Substitutions in a minibinder against Pseudomonas phosphoglycerate kinase

The target was phosphoglycerate kinase from Pseudomonas.

Target sequence: MINQWQAGEIIALVRHTERCDRSTNPCLGPADGITRVGSDAAAAVGQGFQRLGMDQTDVLSSPVTRTAQTSHSMFGKDAMTQEWLASCGKTLRNDVVAHKRAQHNLVLVTHSGCISDFEAQTGFKHSASSEYGSSLFVRIDANGQLQVLGILNAGDWHSLFKDPRIKQ

Starting binder sequence: MKLYDIFEQILAHILFRNYKRYVKEKGYKYSEEELKKLFMKGVEKAGSPEGFSFEDEEAFKYGLITEEELKKLQ

The two are predicted to dock like this:
């Protein structure tokens, strides 16, 4: 039996990592991007996704500097950009479903406001705020219906890899 | 000891956060360490995190509440 990720049934909405323009930490590049610490955190999140397996996974990013830098730091290459991942708004749920391919997971690098919009549009009534580098995991069923599974924070990946109960 | 893949561990982490909220809302008083042990035991009994549920009858099934506590909720 294969799990839901292996079946390509998962969508992950990832918030960009630490904004440089809101921090005293050194910038990776321009001020509207992420910090160098933020780039390290994004790389660690990306390693988590690589451990899950990226062979059957699409990656899209908002075109904004901080989201593009986050996706690049996660995966070592530039993601295709999508304007709807920056503007978000009322069509976000439909845009997400429209870009999901059968048997392919979808990783979307975006903003906290967009994640909140998506939560509102899927009926996920949860008060936890998105942290930098967090991932909102969502399952799509055979009927195209979305079920929000919950949030994994950037720092939680480290704990998962150290758990002796993990299959290698 | 049951072994889990990385996605199962992600689900377990997510569900444990929801489980902590459930326990707090019901007024059950366990330490985080006690809750983690009970939660993982429940996941093991369910066979995987994907099959785990923590509604009241399942809370009893997984050892989260006593039989007397379950009867008070019904």
């Amino acid at each position: 039996m294969i799990n839901q990720w292996q079946a390509g049934e998962i969508i992950a909405l990832v918030r960009h990592t630490e904004r440089c323009d809101r921090s005293t930490n050194p910038c990776l590049g321009p001020a509207d991007g992420i910090t160098r610490v933020g780039s390290d955190a994004a790389a660690a999140v990306g390693q988590g996704f690589q451990r899950l397996g990226m062979d059957q996974t699409d990656v899209l990013s908002s075109p904004v500097t901080r989201t593009a830098q986050t996706s690049h730091s996660m995966f070592g290459k530039d993601a295709m950009t999508q304007e709807w991942l920056a503007s978000c708004g009322k069509t976000l749920r439909n845009d997400v479903v429209a870009h999901k391919r059968a048997q392919h997971n979808l990783v979307l690098v975006t903003h906290s406001g967009c994640i909140s919009d998506f939560e509102a549009q899927t009926g996920f009534k949860h008060s936890a705020s998105s942290e930098y580098g967090s991932s909102l995991f969502v399952r799509i069923d055979a009927n195209g219906q979305l079920q929000v599974l919950g949030i994994l924070n950037a720092g939680d990946w480290h704990s998962l890899f150290k758990d002796p109960r993990i299959k290698q | 000891m049951k072994l889990y893949d990385i996605f199962e561990q992600i689900l377990a982490h997510i569900l444990f956060r929801n489980y902590k909220r459930y326990v707090k809302e019901k007024g059950y008083k366990y330490s985080e360490e006690e809750l983690k042990k009970l939660f993982m035991k429940g996941v093991e009994k369910a066979g995987s995190p994907e099959g785990f549920s923590f509604e009241d009858e399942e809370a009893f099934k997984y050892g989260l509440i006593t039989e007397e506590e379950l009867k008070k909720l019904q």

All structures, and all judgments of whether a change helped, hurt or preserved binding, were computed rather than measured.

The first trial changed Y to K at binder position 4, a loop residue whose backbone hydrogen-bonded to the backbone of target R165 and K167. With this substitution, binding was predicted to be comparable. K4 held no steady target contact, suggesting that the backbone pairing was dispensable here. The starting design remained the baseline.

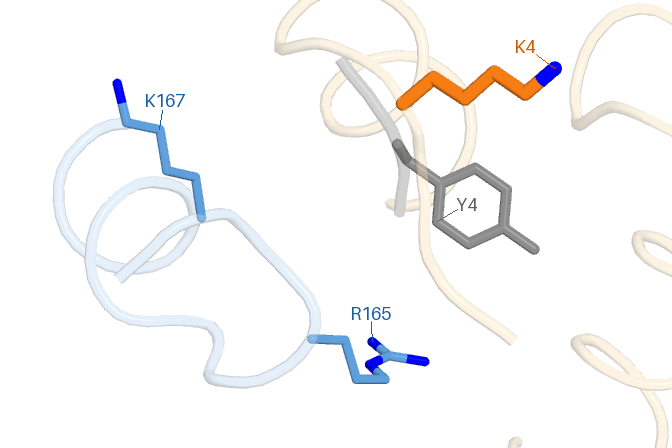
Y to K at position 4, with the old side chain gray, the new one orange, and target R165 and K167 blue. The close-ups each come from a single predicted structure, whose polar contacts are dashed; the discussion ignores those that don't recur across predictions.

Trial 2 changed Q to L at position 9, in the binder's first helix, where glutamine lay against target I166. The complex was expected to form more readily. L9 kept I166 and also reached target D163, and leucine probably made a better partner for the nonpolar isoleucine than an amide had. This variant became the baseline.

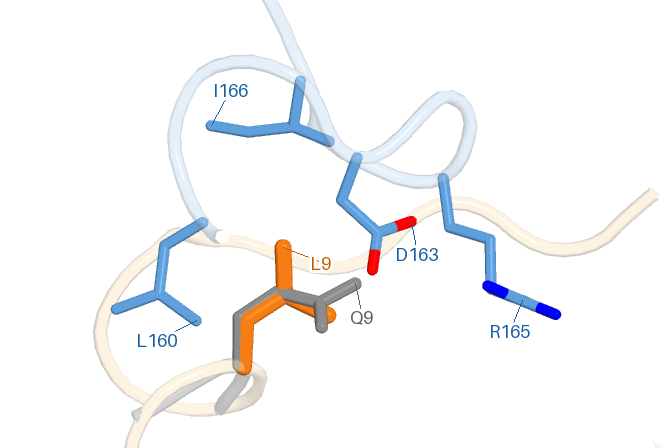
Q to L at position 9, with target L160, D163, R165 and I166.

Trial 3 changed E to M at loop position 50, where glutamate hydrogen-bonded to target Q4. The variant was predicted to bind about as strongly, and the baseline stood. M50 rested against target N3 and Q4, so packing may have compensated for the lost hydrogen bond.

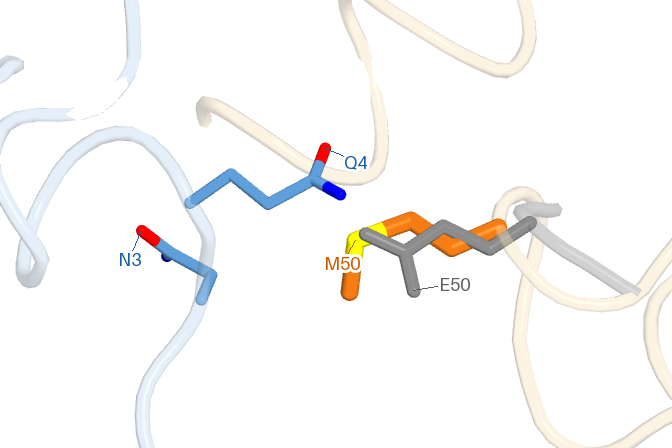
E to M at position 50, beside target N3 and Q4.

Trial 4 combined F to Y at position 7 with A to I at position 12, both in the first helix. F7 sat among target N3, Q4, W5, I10 and L52, while A12 had no steady partner. Predicted binding was better, and both substitutions were carried forward. Y7 kept the ring's contacts and added a hydrogen bond to Q4, whereas I12 only grazed target R165. Tyrosine plausibly suited this partly polar pocket, but the trial did not separate the two substitutions.

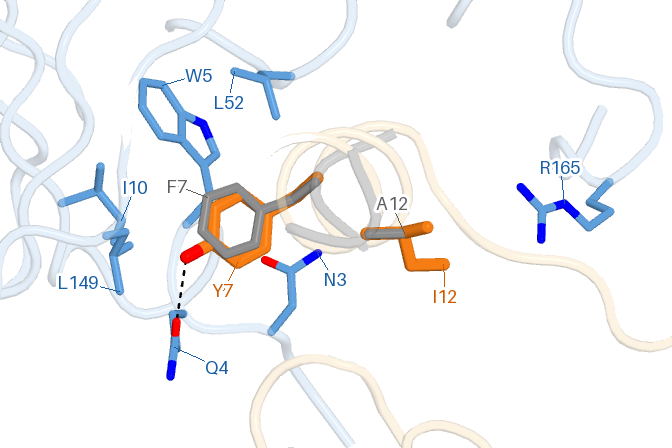
F to Y at position 7 and A to I at position 12, with target Q4, W5, L52 and R165.

Trial 5 paired L to F at position 9 with E to V at position 50. L9 touched target D163 and I166, while E50 met target N3 and Q4 and hydrogen-bonded to the Q4 backbone. The complex was expected to form less readily, so neither was kept. F9 additionally reached target L160 and R165, but V50 scarcely met Q4, and binder I6 lost target L160. Either the ring disturbed its neighbours or valine gave up a useful contact, or perhaps both.

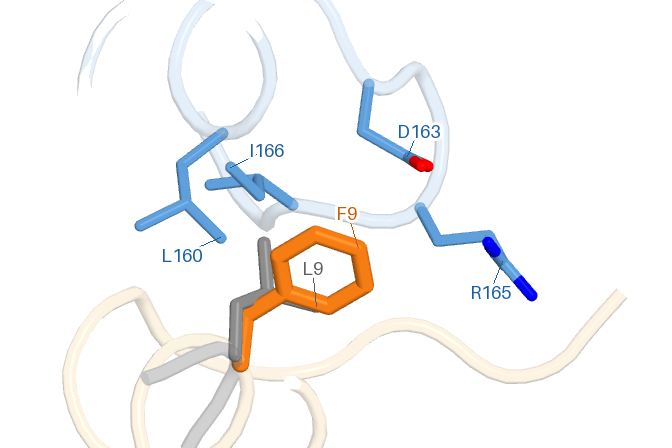
L to F at position 9, with target L160, D163, R165 and I166.

Trial 6 changed K to R at position 2, a loop residue that just brushed target R165. The variant was predicted to bind about as strongly and was not retained. R2 made the same glancing contact, as one might expect when exchanging positive side chains at the rim.

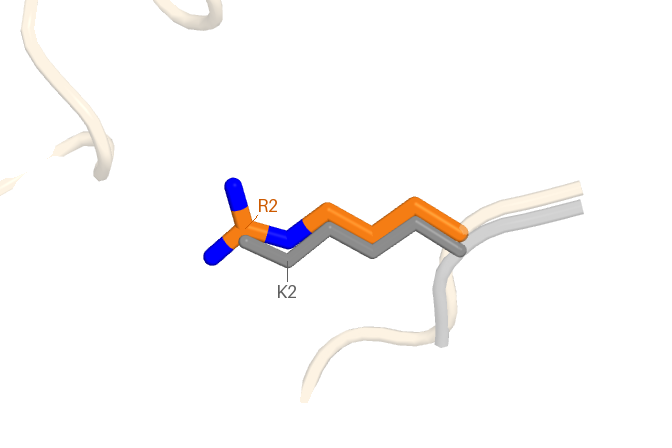
K to R at position 2, with no target residue near enough to draw.

Trial 7 changed Y to A at position 7, where tyrosine occupied the pocket around target W5, I10 and L52 and hydrogen-bonded to Q4. Predicted binding was far poorer, and Y7 stayed. A7 touched target M1 and I2 instead, and binder D5 lost its hydrogen bond to target N3. A methyl group presumably could not fill the pocket or hold the target's N-terminal segment in the same arrangement.

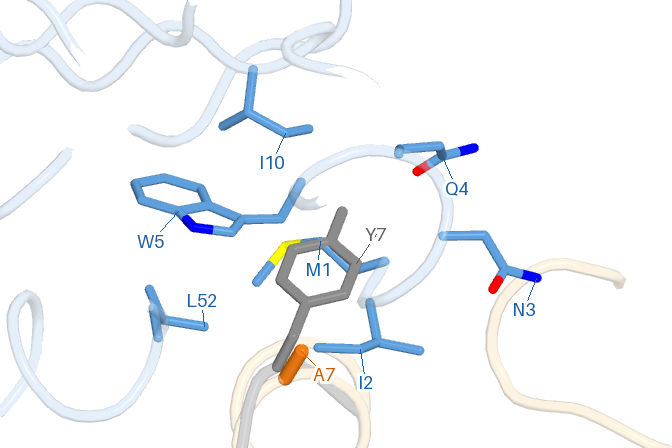
Y to A at position 7, with target M1, I2, Q4, W5, I10 and L52.

Trial 8 changed L to W at loop position 3, which lay against target R165 and K167. The complex was expected to form about as readily, leaving the baseline unchanged. W3 kept both contacts and added target I166, so extra bulk along this target loop apparently bought little.

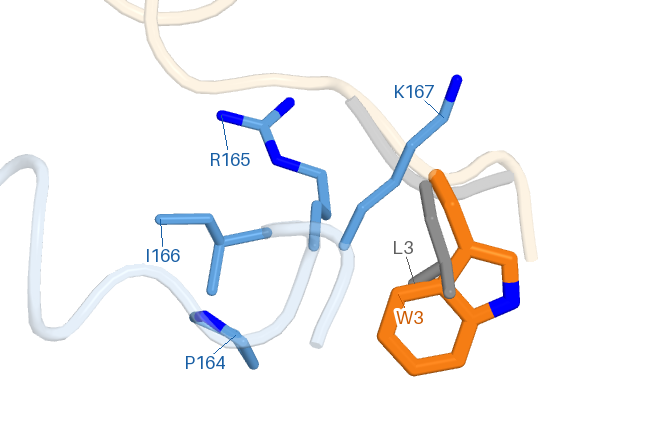
L to W at position 3, alongside target P164 through K167.

Trial 9 changed R to N at position 21, farther along the first helix, where arginine skimmed target H126. The variant was predicted to bind about as strongly and was set aside. N21 had no steady target partner, which suggested that the arginine's marginal contact had contributed little.

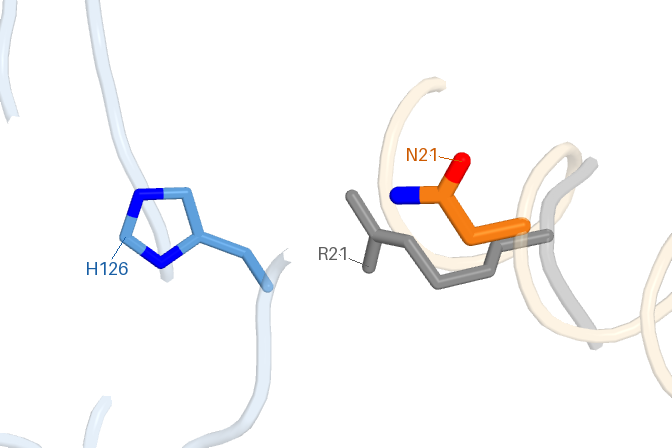
R to N at position 21, near target H126.

Trial 10 combined L to W at position 3, I to W at position 14 and E to N at position 50. L3 touched target R165 and K167, E50 met target N3 and Q4, and I14, in the first helix, lay across the target strand from L149 to L152. Predicted binding was far poorer, and the baseline held. The variant could not be placed reliably, so its contacts were unknown. Since W3 alone had been tolerated, crowding of the strand by W14 was a reasonable suspicion, although N50 could have contributed.

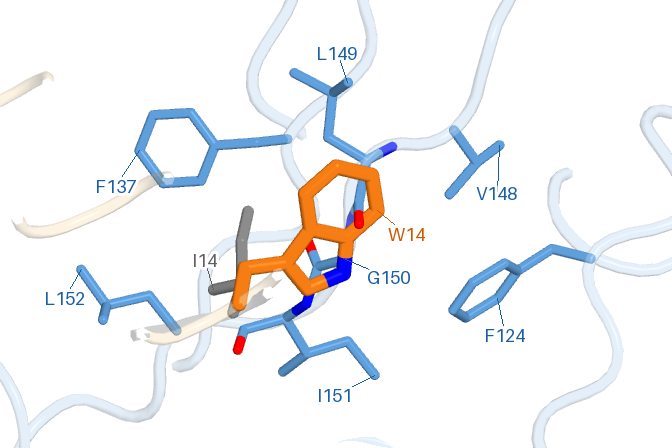
I to W at position 14, overlaid on the baseline pose, with target F124, F137 and V148 through L152.

Trial 11 changed H to R at position 13. This helical histidine contacted target L152, D156 and L160, hydrogen-bonding to D156. The complex was expected to form about as readily, and H13 stayed. R13 kept both leucines but exchanged D156 for hydrogen bonds to the side chain and backbone of target S159, apparently an even trade.

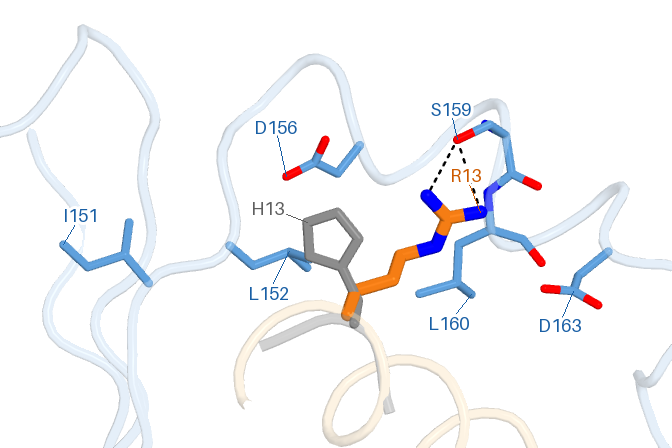
H to R at position 13, with target L152, D156, S159 and L160.

Trial 12 combined L to P at position 3, Y to K at position 7 and L to Y at position 11. L3 touched target R165 and K167, Y7 filled the pocket beside target W5, and helical L11 grazed target Q4 and L149. The variant was predicted to bind far less strongly and was dropped. On the target, P3 kept only K167, K7 touched I2 and L52, and Y11 met M1. Binder I6 also lost target L52 and F161. Replacing the ring with a flexible, charged chain was a likely cause, though it was not isolated.

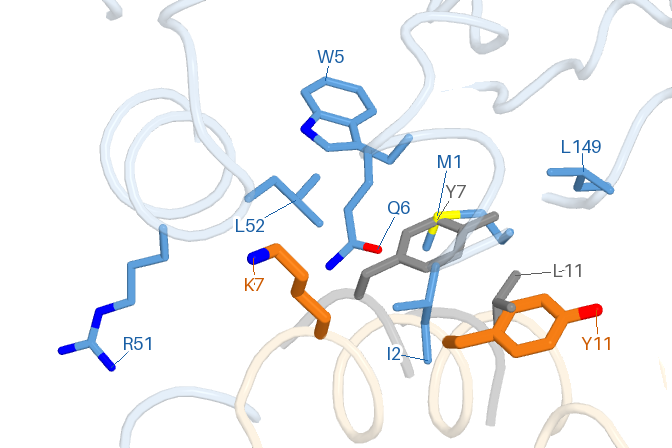
Y to K at position 7 and L to Y at position 11, with target M1, I2, W5, L52 and L149.

Trial 13 combined M to Q at position 1, I to L at position 6 and E to M at position 50. Binder M1 touched target R165, helical I6 sat against target L52, L160 and F161, and E50 met target N3 and Q4. Predicted binding was comparable, and nothing was carried forward. Q1 kept R165, L6 exchanged L160 for target R51, and M50 kept its neighbours without the hydrogen bond. Either branched side chain seemed to suit the hydrophobic patch facing position 6.

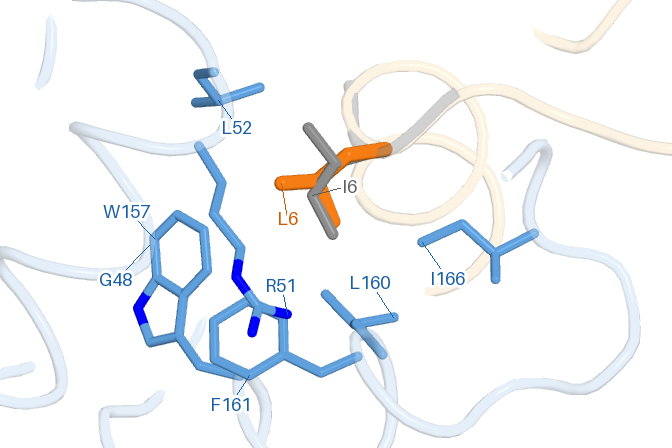
I to L at position 6, with target R51, L52, L160 and F161.

Trial 14 combined L to I at position 3, Y to F at position 7 and Y to K at position 30. L3 touched target R165 and K167, Y7 hydrogen-bonded to target Q4 from its pocket, and loop residue Y30 had no steady target contact. The complex was expected to form about as readily, so the baseline stood. I3 kept the same partners, K30 stayed clear, and F7 filled the pocket without the hydrogen bond. This suggested that the ring mattered more than its hydroxyl.

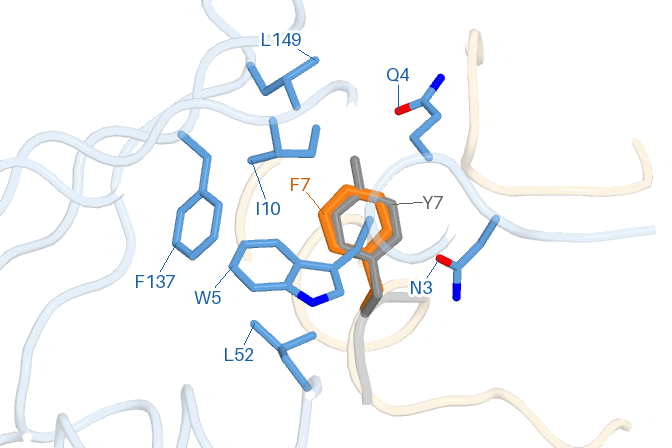
Y to F at position 7, with target N3, Q4, W5, I10 and L52.

Trial 15 combined Y to R at position 7, M to G at position 40 and E to A at position 50. Y7 occupied its pocket, M40 in the second helix brushed target R165, and E50 met target N3 and Q4. The variant was predicted to bind far less strongly and was discarded. R7 touched only target I2 and L52, while G40 and A50 had no steady contacts. The pattern resembled that with lysine at position 7, again implicating loss of the ring, although a helical glycine and the shortened residue 50 might also have hurt.

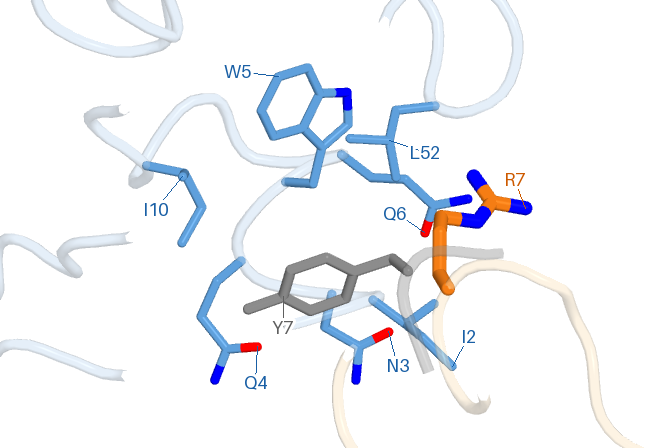
Y to R at position 7, with target I2, Q4, W5, I10 and L52.

Trial 16 combined I to L at position 6, R to K at position 17 and F to I at position 52. I6 touched target L52, L160 and F161. Helical R17 hydrogen-bonded to the backbone of target I151 and formed a salt bridge with target D156, while binder loop residue F52 had no steady target contact. Predicted binding was better, and all three entered the baseline. L6 again exchanged L160 for R51, K17 kept the hydrogen bond without the salt bridge, and I52 stayed off the interface. These contacts did not explain the gain, and no single substitution could be credited.

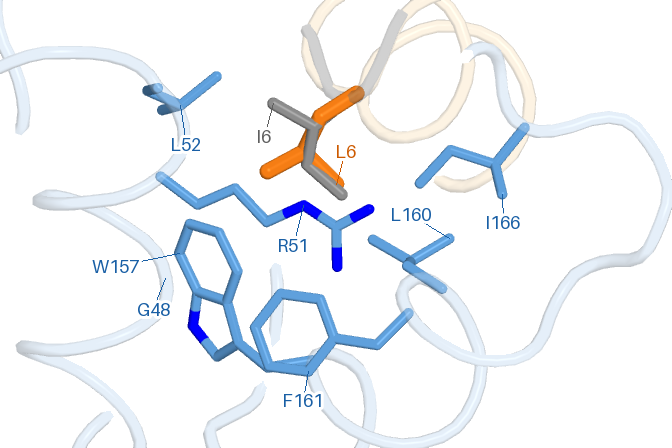
I to L at position 6, among target R51, L52, W157, L160 and F161.

Trial 17 combined K to R at position 2, Y to F at position 7 and E to N at position 50. K2 grazed target R165, while Y7 and E50 both touched target N3 and hydrogen-bonded to Q4. The complex was expected to form less readily, and the baseline held. R2 remained peripheral, F7 kept the pocket and added target F137, and N50 merely rested against Q4. Losing either hydrogen bond to Q4 had been tolerated earlier, so losing both may have mattered, though asparagine itself could have been responsible.

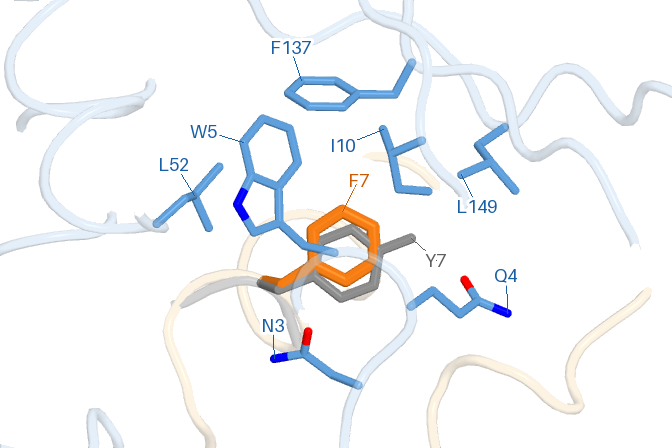
Y to F at position 7, among target Q4, W5, I10, L52 and F137.

The best design overall came from trial 16 and was predicted to bind far better than the start, from which it differed by L6, Y7, L9, I12, K17 and I52.

Final binder sequence: MKLYDLYELILIHILFKNYKRYVKEKGYKYSEEELKKLFMKGVEKAGSPEGISFEDEEAFKYGLITEEELKKLQ

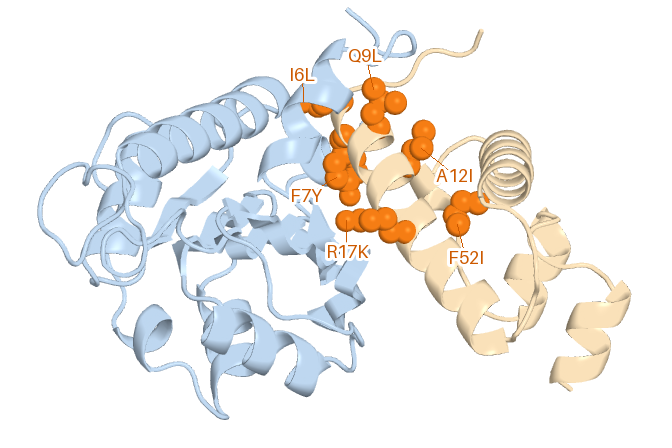
The final complex, with the target pale blue, the binder pale orange and side chains that differ from the start as orange spheres.

Taken together, the predictions favored a binder whose first helix carried the interface. The clearest preference was an aromatic ring at position 7, against target W5, I10 and L52, with tyrosine also able to hydrogen-bond to Q4. Leucine was favored over glutamine at position 9, beside target I166, and leucine or isoleucine served at position 6, against target L52 and F161. Binder I10, never varied, covered the hydrophobic surface around target F137 and W157, while I14 lay along the target's L149 to L152 strand. Hydrogen-bond donors suited the edge, with histidine or arginine at position 13 and lysine or arginine at position 17. Position 50 accepted glutamate or methionine, both long enough to reach target N3 and Q4, and the binder's first four residues tolerated several changes.

The predictions argued most strongly against a small side chain at position 7. Positive charge there, tryptophan at position 14, phenylalanine at position 9 and shorter side chains at position 50 also looked worth avoiding, although each was seen only alongside other substitutions.